Engineer: The target is YbaQ, a putative HTH-type transcriptional regulator from Enterobacterales: METITAEPTTVGEMLNEEFLKPLNITQQQLAEAMKVSRKVIGQIVNNTRRLTVGEASQLAALFELDDDFWINVQAAHDRWEARKIISSQHFRPINILLNI

The starting binder is a nanobody: QVQLVESGGGLVQAGGSLRLSCAASGRTKSIFVTGWYRQAPGKQRELVAAIAYAGRTNYGDFVKGRFTISRGNAKNTVYLQMNSLSVEDTAVYYCAAQRYYNGVINYDDEDAYDYWGQGTQVTVSS

Here is the predicted structure of the unmutated complex.
């Protein structure tokens, strides 16, 4: 059984701590660049909103990174959550459900 | 693939300075952290400095403000300015880079670095 690894960096943590703060970019400035409200940026930073594919693509383009950078950040955290859910719950395979 | 090429090493007298350069080529947009490691004969390889894409830096404890990592304007070149050198700084210096795809940022975890240069020798004479 694999041990649950440490929680990966969230999208919000990555965006705020590794991009906005070091570059002195405000949430308002990012919102204007993405053509979204500041509330949307706040939700992303606070991890209460998942990135859409469009938003992830905009962020990659704005920061000149590979087009899948932000998709991968979100997926890494999702994989960690999935491992936690499966390890803490008992799910029965579907073939059991197909007994007459 | 990413290739890393170091330059700027050499012989220098104690108290002197050197500037190392690391040039990256290939799929450089995949690189999130670039760092410098060093290894003296018979010792373990250790972090000197690392710089993240947007400029966040981390230094080994032994640096004590003597070295500065920076990124060039083109973002595919990283520099290590080494000042106040002593004989204890004699080592092979390696440039290394991490891709971000695993969700964990660890500047000083040697195993997190996917790409490594060939190394450049720095020798400090007394």
């Amino acid at each position: 059984m694999e041990t649950i690894t440490a929680e990966p960096t969230t999208v919000g943590e990555m965006l705020n701590e590794e991009f906005l703060k070091p570059l002195n970019i405000t949430q308002q400035q990012l919102a204007e660049a993405m053509k979204v409200s500041r509330k949307v940026i706040g939700q992303i930073v606070n991890n209460t909103r998942r990135l859409t594919v469009g938003e992830a693509s905009q962020l990659a383009a704005l920061f000149e990174l590979d087009d899948d950078f932000w998709i991968n950040v979100q997926a890494a955290h999702d994989r960690w959550e999935a491992r936690k859910i499966i390890s803490s719950q008992h799910f029965r395979p579907i073939n059991i459900l197909l007994n007459i | 693939q990413v290739q890393l090429v170091e330059s700027g090493g050499g012989l220098v007298q104690a108290g002197g300075s050197l500037r190392l350069s690391c040039a990256a080529s290939g799929r450089t947009k995949s690189i999130f952290v670039t760092g410098w490691y060093r290894q003296a004969p018979g010792k373990q390889r250790e972090l000197v400095a690392a710089i993240a894409y947007a400029g966040r830096t981390n230094y080994g404890d032994f640096v004590k403000g003597r070295f500065t990592i920076s990124r060039g304007n083109a973002k595919n070149t990283v520099y290590l300015q080494m000042n106040s050198l002593s004989v204890e700084d004699t080592a092979v210096y390696y440039c290394a880079a991490q891709r971000y795809y695993n969700g964990v940022i660890n500047y000083d975890d040697e195993d997190a670095y996917d790409y490594w240069g060939q190394g450049t020798q720095v020798t400090v004479s007394s």

How does it sit?

Analyst: All structures and binding effects here are computed, not measured. Numbering runs sequentially along each chain, without an antibody scheme. The binder's Phe32 in CDR1 and Tyr100 in CDR3 cover target Met14 and Phe69. In CDR2, Tyr53 rests against target Phe19, Phe63 and Leu65, and Ala54 against target Pro22 and Leu23. Binder Arg56, Ile105 and Tyr107 converge on target Glu18, while binder Gly103 hydrogen-bonds to target Thr9.

Engineer: Y53K+R99I+Y101L would impair recognition. True?

Analyst: Not true; predicted recognition stays steady. Lys53 keeps target Phe19 and Leu65 but moves its hydrogen bond from the backbone of Phe63 to that of Glu64, which also pairs with binder framework Lys75. CDR3 positions 99 and 101 make little contact either way. The start remains the parent, replaced only when a variant improves on it.

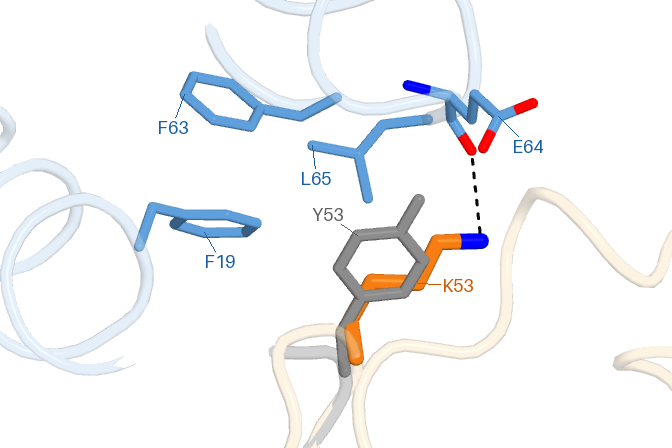
Y53K, with the old side chain gray, the new one orange, and target Phe19, Phe63, Glu64 and Leu65 blue. Only one of the repeated predictions is pictured each time, with dashes for its possible hydrogen bonds; some don't hold up in repeat predictions, and the text doesn't count them.

Engineer: Does Y53K+Y100F improve affinity?

Analyst: No, predicted affinity is steady. Lys53 again bonds to the target's Glu64 backbone. Phe100 covers target Met14, Phe69 and Val73 as tyrosine does, suggesting the hydroxyl is dispensable in this pose.

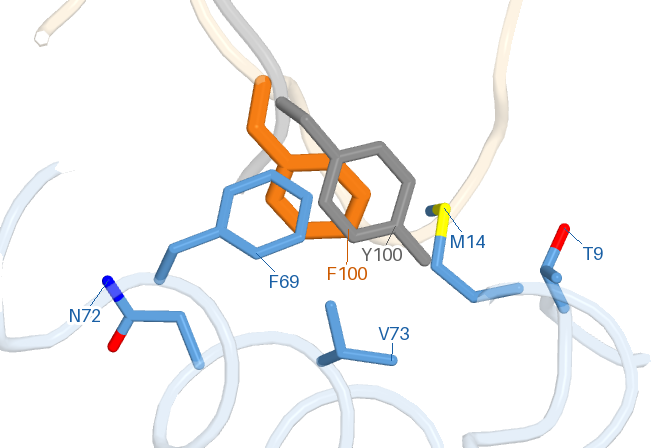
Y100F beside target Met14, Phe69 and Val73.

Engineer: Your verdict on N102L: help, hindrance or neither?

Analyst: Neither, by prediction. This CDR3 position only grazes target Ala76 with either side chain, leaving leucine little to bury.

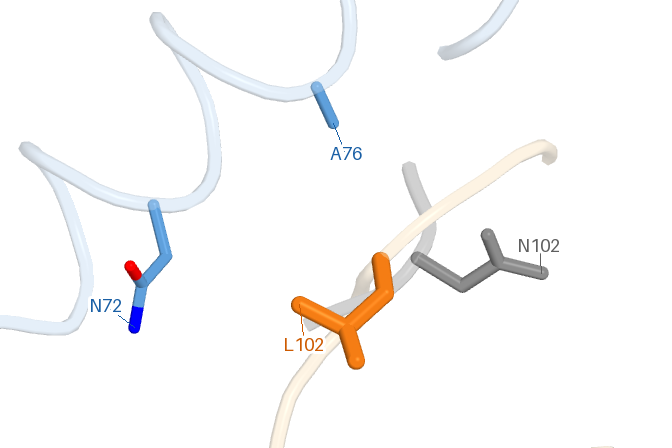
N102L near target Asn72 and Ala76.

Engineer: Imagine the parent with Y53K+Y100F+N102D. How would affinity compare?

Analyst: Comparable affinity is expected. Lys53 makes its backbone bond and Phe100 preserves the ring's packing. Salt bridges appear from Asp102 to target Arg79 and from binder Lys75 to target Glu64, without net benefit.

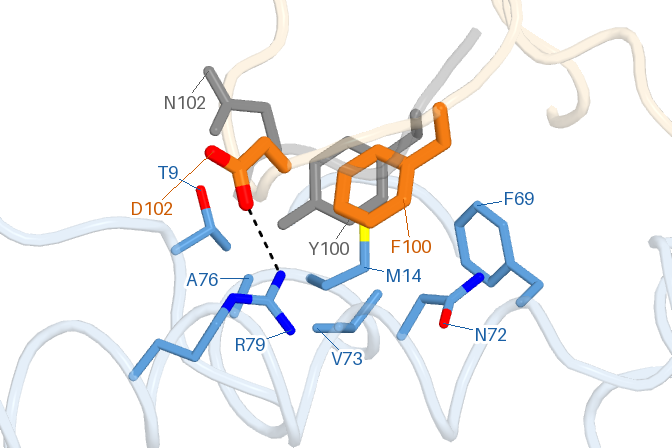
Y100F+N102D with target Met14, Phe69 and Arg79.

Engineer: F32Y+N102G would impair recognition. True?

Analyst: Not true; modelled recognition holds. Tyr32 hydrogen-bonds to target Glu18 but leaves Met14, Gly102 stays peripheral, and binder Gly103 loses its bond to the target's Thr9 backbone. The changes may cancel.

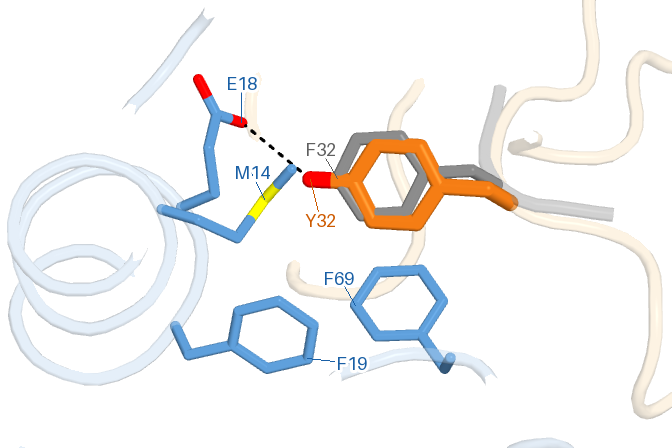
F32Y among target Met14, Glu18, Phe19 and Phe69.

Engineer: Does G103A+I105L improve affinity?

Analyst: Yes, predicted affinity improves, and this variant becomes the parent. In CDR3, Ala103 keeps the bonds to target Thr9, while Leu105 trades target Met14 for Thr9, Glu13 and Glu17, retaining Glu18. Binder Tyr100 and Tyr101 also reach target Asn72. Broader packing may explain the gain, though the two mutations are not separated here.

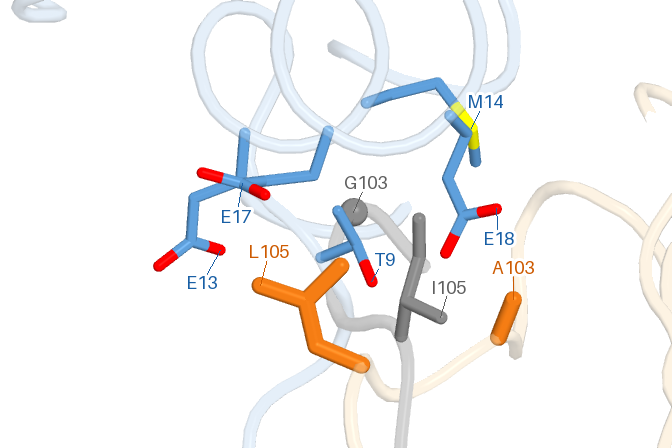
G103A+I105L by target Thr9, Glu13, Glu17 and Glu18, with the old binder laid onto the new pose.

Engineer: Is L105D a help, a hindrance or neither?

Analyst: A predicted hindrance, with no reliable pose. Leucine lies against target Glu13, Glu17 and Glu18, so aspartate plausibly replaces packing with charge repulsion.

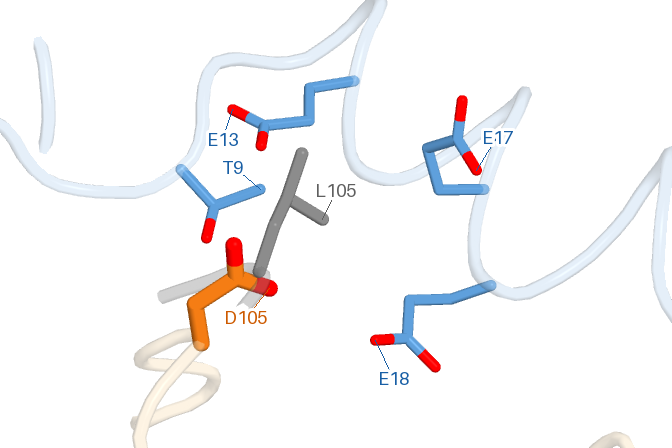
L105D with target Thr9, Glu13, Glu17 and Glu18.

Engineer: Suppose only A54G+V104I changes. How does affinity compare?

Analyst: Computed affinity is lower, and the binder's placement becomes uncertain. In the parent, Ala54 touches target Pro22 and Leu23, while CDR3's Val104 skims target Glu7 to Thr9. Those contacts cannot tell us which mutation is responsible.

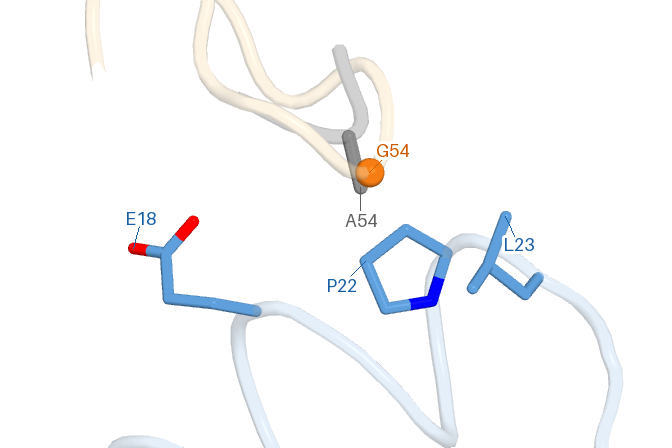
A54G near target Glu18, Pro22 and Leu23.

Engineer: Y53K+Y100L+A103G would impair recognition. True?

Analyst: True, predicted recognition suffers, and no dependable pose emerges. Leucine lacks the ring and hydroxyl that Tyr100 offers target Phe69 and Asn72. That may matter, but the other mutations could contribute.

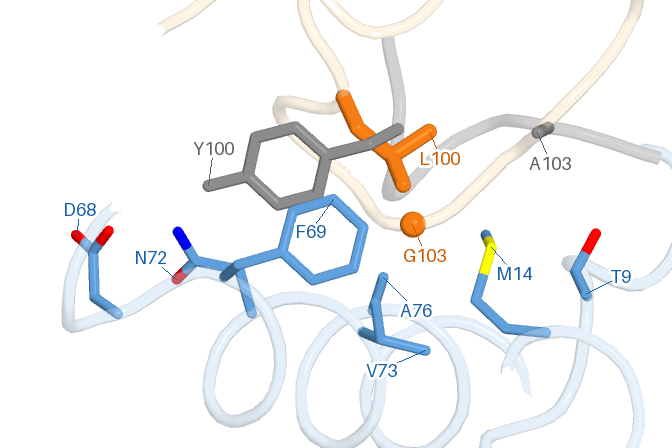
Y100L+A103G with target Thr9, Phe69 and Asn72.

Engineer: Does Y53K+N102D+A103G improve affinity?

Analyst: No, predicted affinity drops. Lys53 bonds to the target's Glu64 backbone and Asp102 pairs with target Arg79, but Gly103 releases target Thr9, and binder Tyr100 and Tyr101 loosen their hold on target Asn72. The losses apparently outweigh the gains.

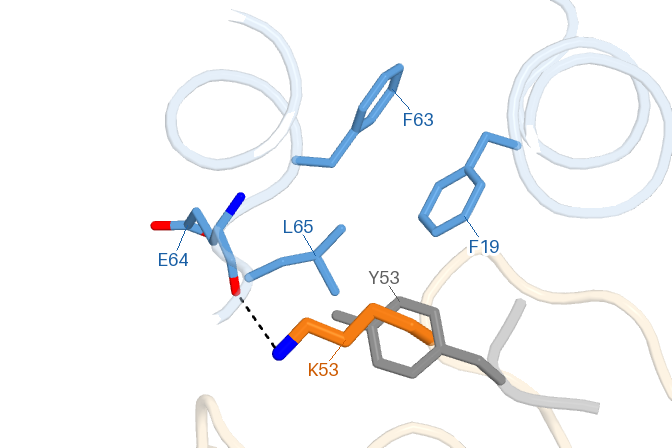
Y53K beside target Phe19, Glu64 and Leu65.

Engineer: Your verdict on A54G+R99I+A103G?

Analyst: A large predicted help, making this the new parent. Gly54 gives up most contact with target Pro22 and Leu23, Gly103 releases target Thr9, and Ile99 only brushes target Asp66 and Phe69. However, the pose shifts and more of CDR1 engages: binder Lys29 pairs with target Asp67, and binder Ser30 bonds to the target backbone at Phe63 and Glu64. The gain may come from this repositioning, which cannot be assigned to one mutation.

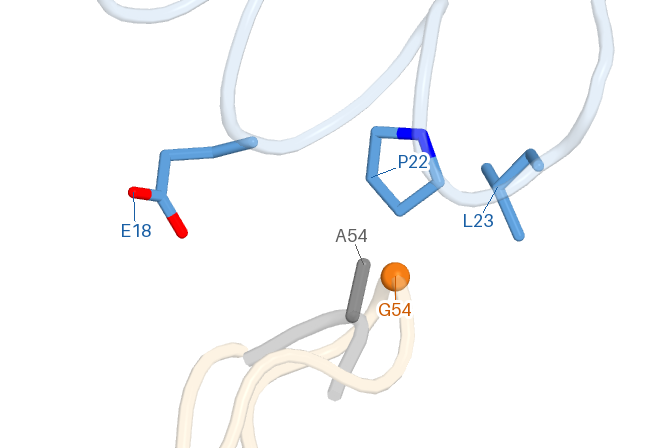
A54G beside target Glu18, Pro22 and Leu23.

Engineer: Imagine this parent with G54W+Y100F. How would affinity compare?

Analyst: Far lower affinity is expected. Trp54 packs broadly on target Met14, Glu18, Phe19 and Phe69, and binder position 100 moves from target Asp66 to Asn72. The pose shifts and the new CDR1 bonds vanish, perhaps to accommodate the bulky indole.

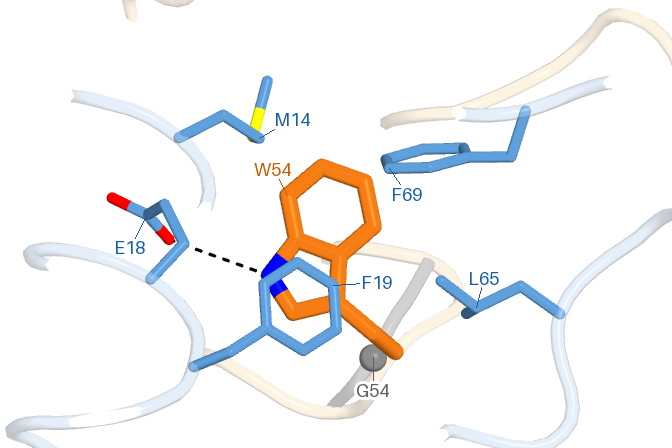
G54W among target Met14, Glu18, Phe19 and Phe69, with the old binder laid onto the new pose.

Engineer: Y53K+Y101E+L105I would impair recognition. True?

Analyst: True, and the predicted loss is large. In this parent, Tyr101 covers target Met14, Phe69, Asn72 and Val73. Glutamate makes no lasting contact and probably suits that mostly nonpolar patch poorly. Lys53 also loses target Leu23 and Phe63, Ile105 loses target Thr9, and the CDR1 bonds break as the pose shifts.

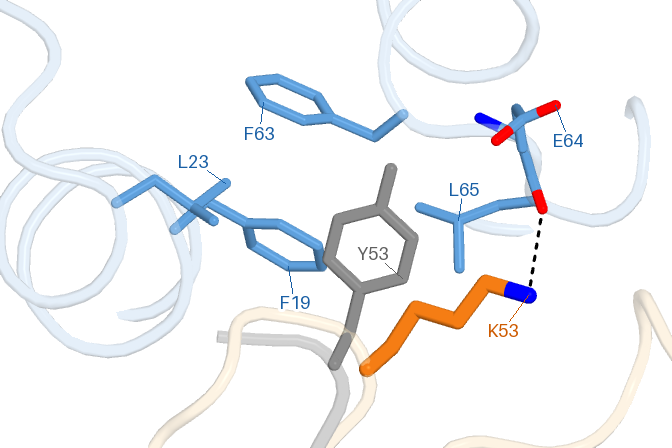
Y53K with target Phe19, Leu23, Phe63 and Glu64.

Engineer: Does Y53W+L105E improve affinity?

Analyst: No, computed affinity drops sharply, without a trustworthy pose. Tryptophan may crowd the site around target Phe19 and Phe63, while Glu105 would put a negative charge beside target Glu18.

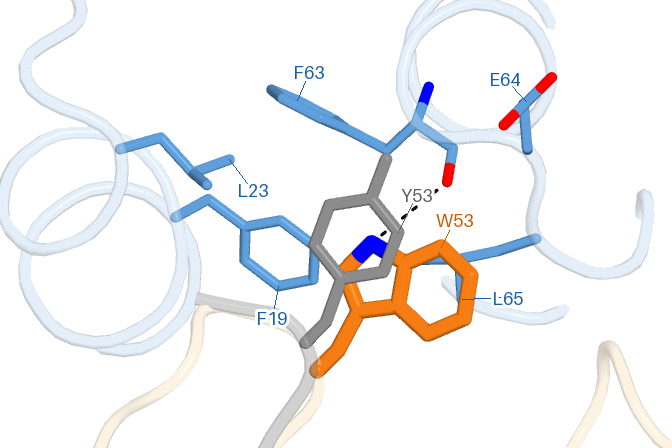
Y53W with target Phe19, Leu23, Phe63 and Leu65.

Engineer: Is N102D alone a help, a hindrance or neither?

Analyst: A large predicted hindrance, although neither side chain holds onto the target. Binder Lys29 and Ser30 lose their existing bonds, while CDR1 forms others to target Asp66. The effect seems indirect, and the contacts do not explain its size.

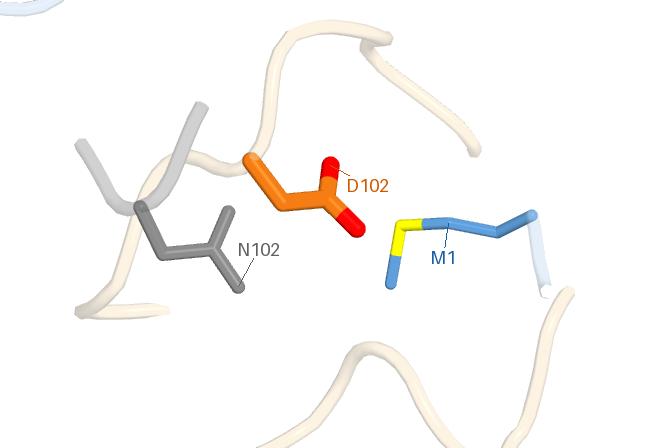
N102D with target Met1.

Engineer: Suppose the variant is S30Y+R56E. How does affinity compare?

Analyst: Modelled affinity is lower. Tyr30 keeps the bond to the target's Glu64 backbone but loses the one to Phe63. Glu56 replaces a salt bridge to target Glu18 with a like charge, which probably repels.

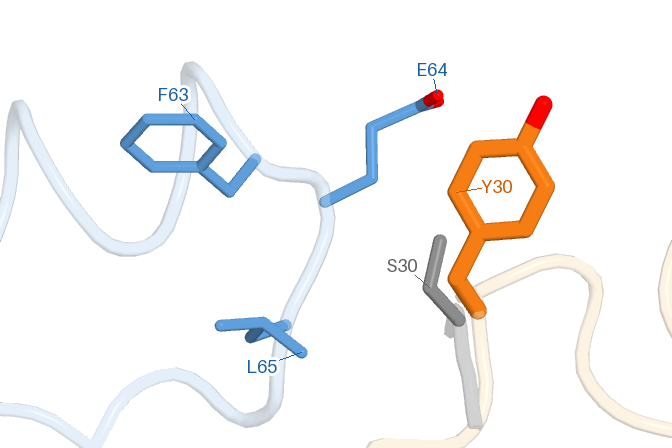
S30Y beside target Phe63, Glu64 and Leu65.

Engineer: L105I would impair recognition. True?

Analyst: True, by prediction. Isoleucine keeps target Met14 and Glu18 but misses Thr9, and binder Ser30 loses some contact too. Leucine, branching farther from the backbone, seems to fit better.

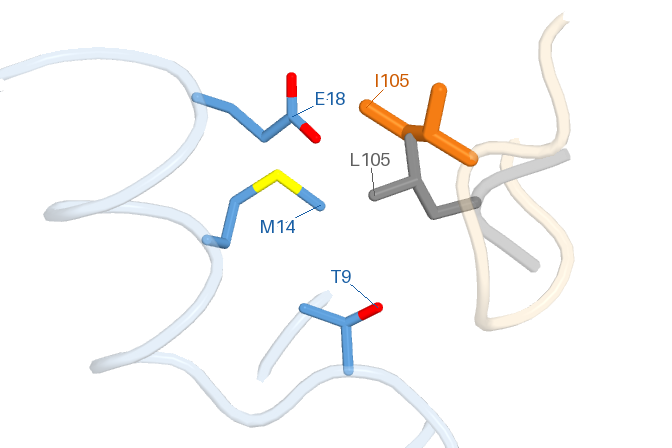
L105I beside target Thr9, Met14 and Glu18.

Engineer: Does R56G+L105D improve affinity?

Analyst: No, predicted affinity falls steeply. Gly56 forfeits the salt bridge to target Glu18. Asp105 hydrogen-bonds to target Thr9 but abandons Met14 and Glu18, and the bonds from binder Lys29 and Ser30 disappear.

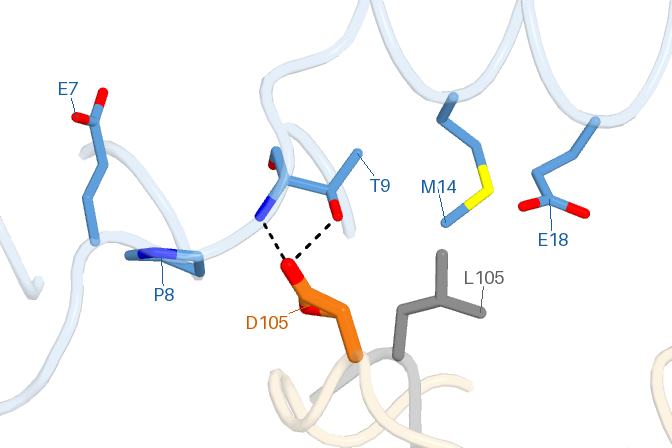
L105D with target Pro8, Thr9, Met14 and Glu18.

Engineer: Your verdict on Y53K alone?

Analyst: A predicted help, and it is kept. Lysine gives up target Leu23 and Phe63 but still lies against Phe19 and Leu65 and bonds to the Glu64 backbone, plausibly suiting a long aliphatic chain with a polar tip. Binder Lys29 and Ser30 switch their bonds to target Asp66, and binder Arg56 adds packing against target Pro22. Companion mutations or different parents may have hidden this benefit earlier.

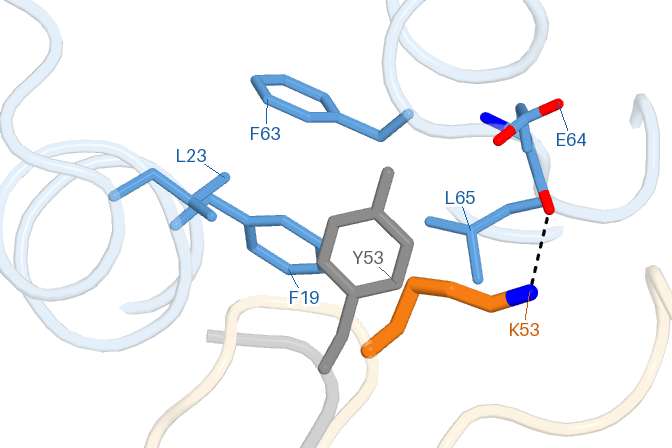
Y53K among target Phe19, Leu23, Phe63, Glu64 and Leu65.

Engineer: Which design is best overall?

Analyst: The one carrying Y53K+A54G+R99I+I105L, with position 103 back to glycine: QVQLVESGGGLVQAGGSLRLSCAASGRTKSIFVTGWYRQAPGKQRELVAAIAKGGRTNYGDFVKGRFTISRGNAKNTVYLQMNSLSVEDTAVYYCAAQIYYNGVLNYDDEDAYDYWGQGTQVTVSS

It is predicted to bind far better than the start, with moderate confidence in the interface.

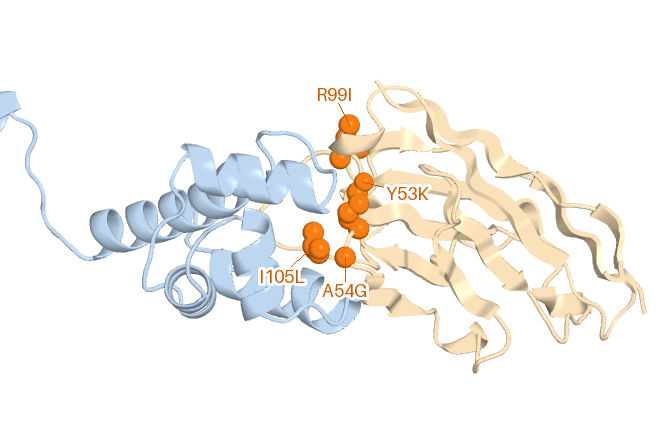
The final complex, with the target pale blue, the binder pale orange and side chains that differ from the start as orange spheres.

Engineer: What does this target want from a binder?

Analyst: The predictions favor covering its nonpolar helical surface: aromatic Tyr101 over target Met14 and Val73, Leu105 over target Met14 and Glu18, Phe32 against target Phe69, and long Lys53 across target Phe19 and Leu65. Around that core, they favor positive partners for acidic residues, with binder Arg56, Lys75 and Arg27 meeting target Glu18, Glu64 and Asp66 respectively. Hydrogen bonds complete the site, from binder Lys29 and Ser30 to target Asp66, binder Gly103 to target Thr9, and binder Tyr107 to target Glu18.

They disfavor aspartate or isoleucine at binder position 105, aspartate at 102 once the pose has shifted, and, on evidence from combined mutations only, acids at 56 or 101 and bulk at 54. Large predicted losses often accompany disturbed CDR1 bonds, so a mutation is best judged across the whole interface.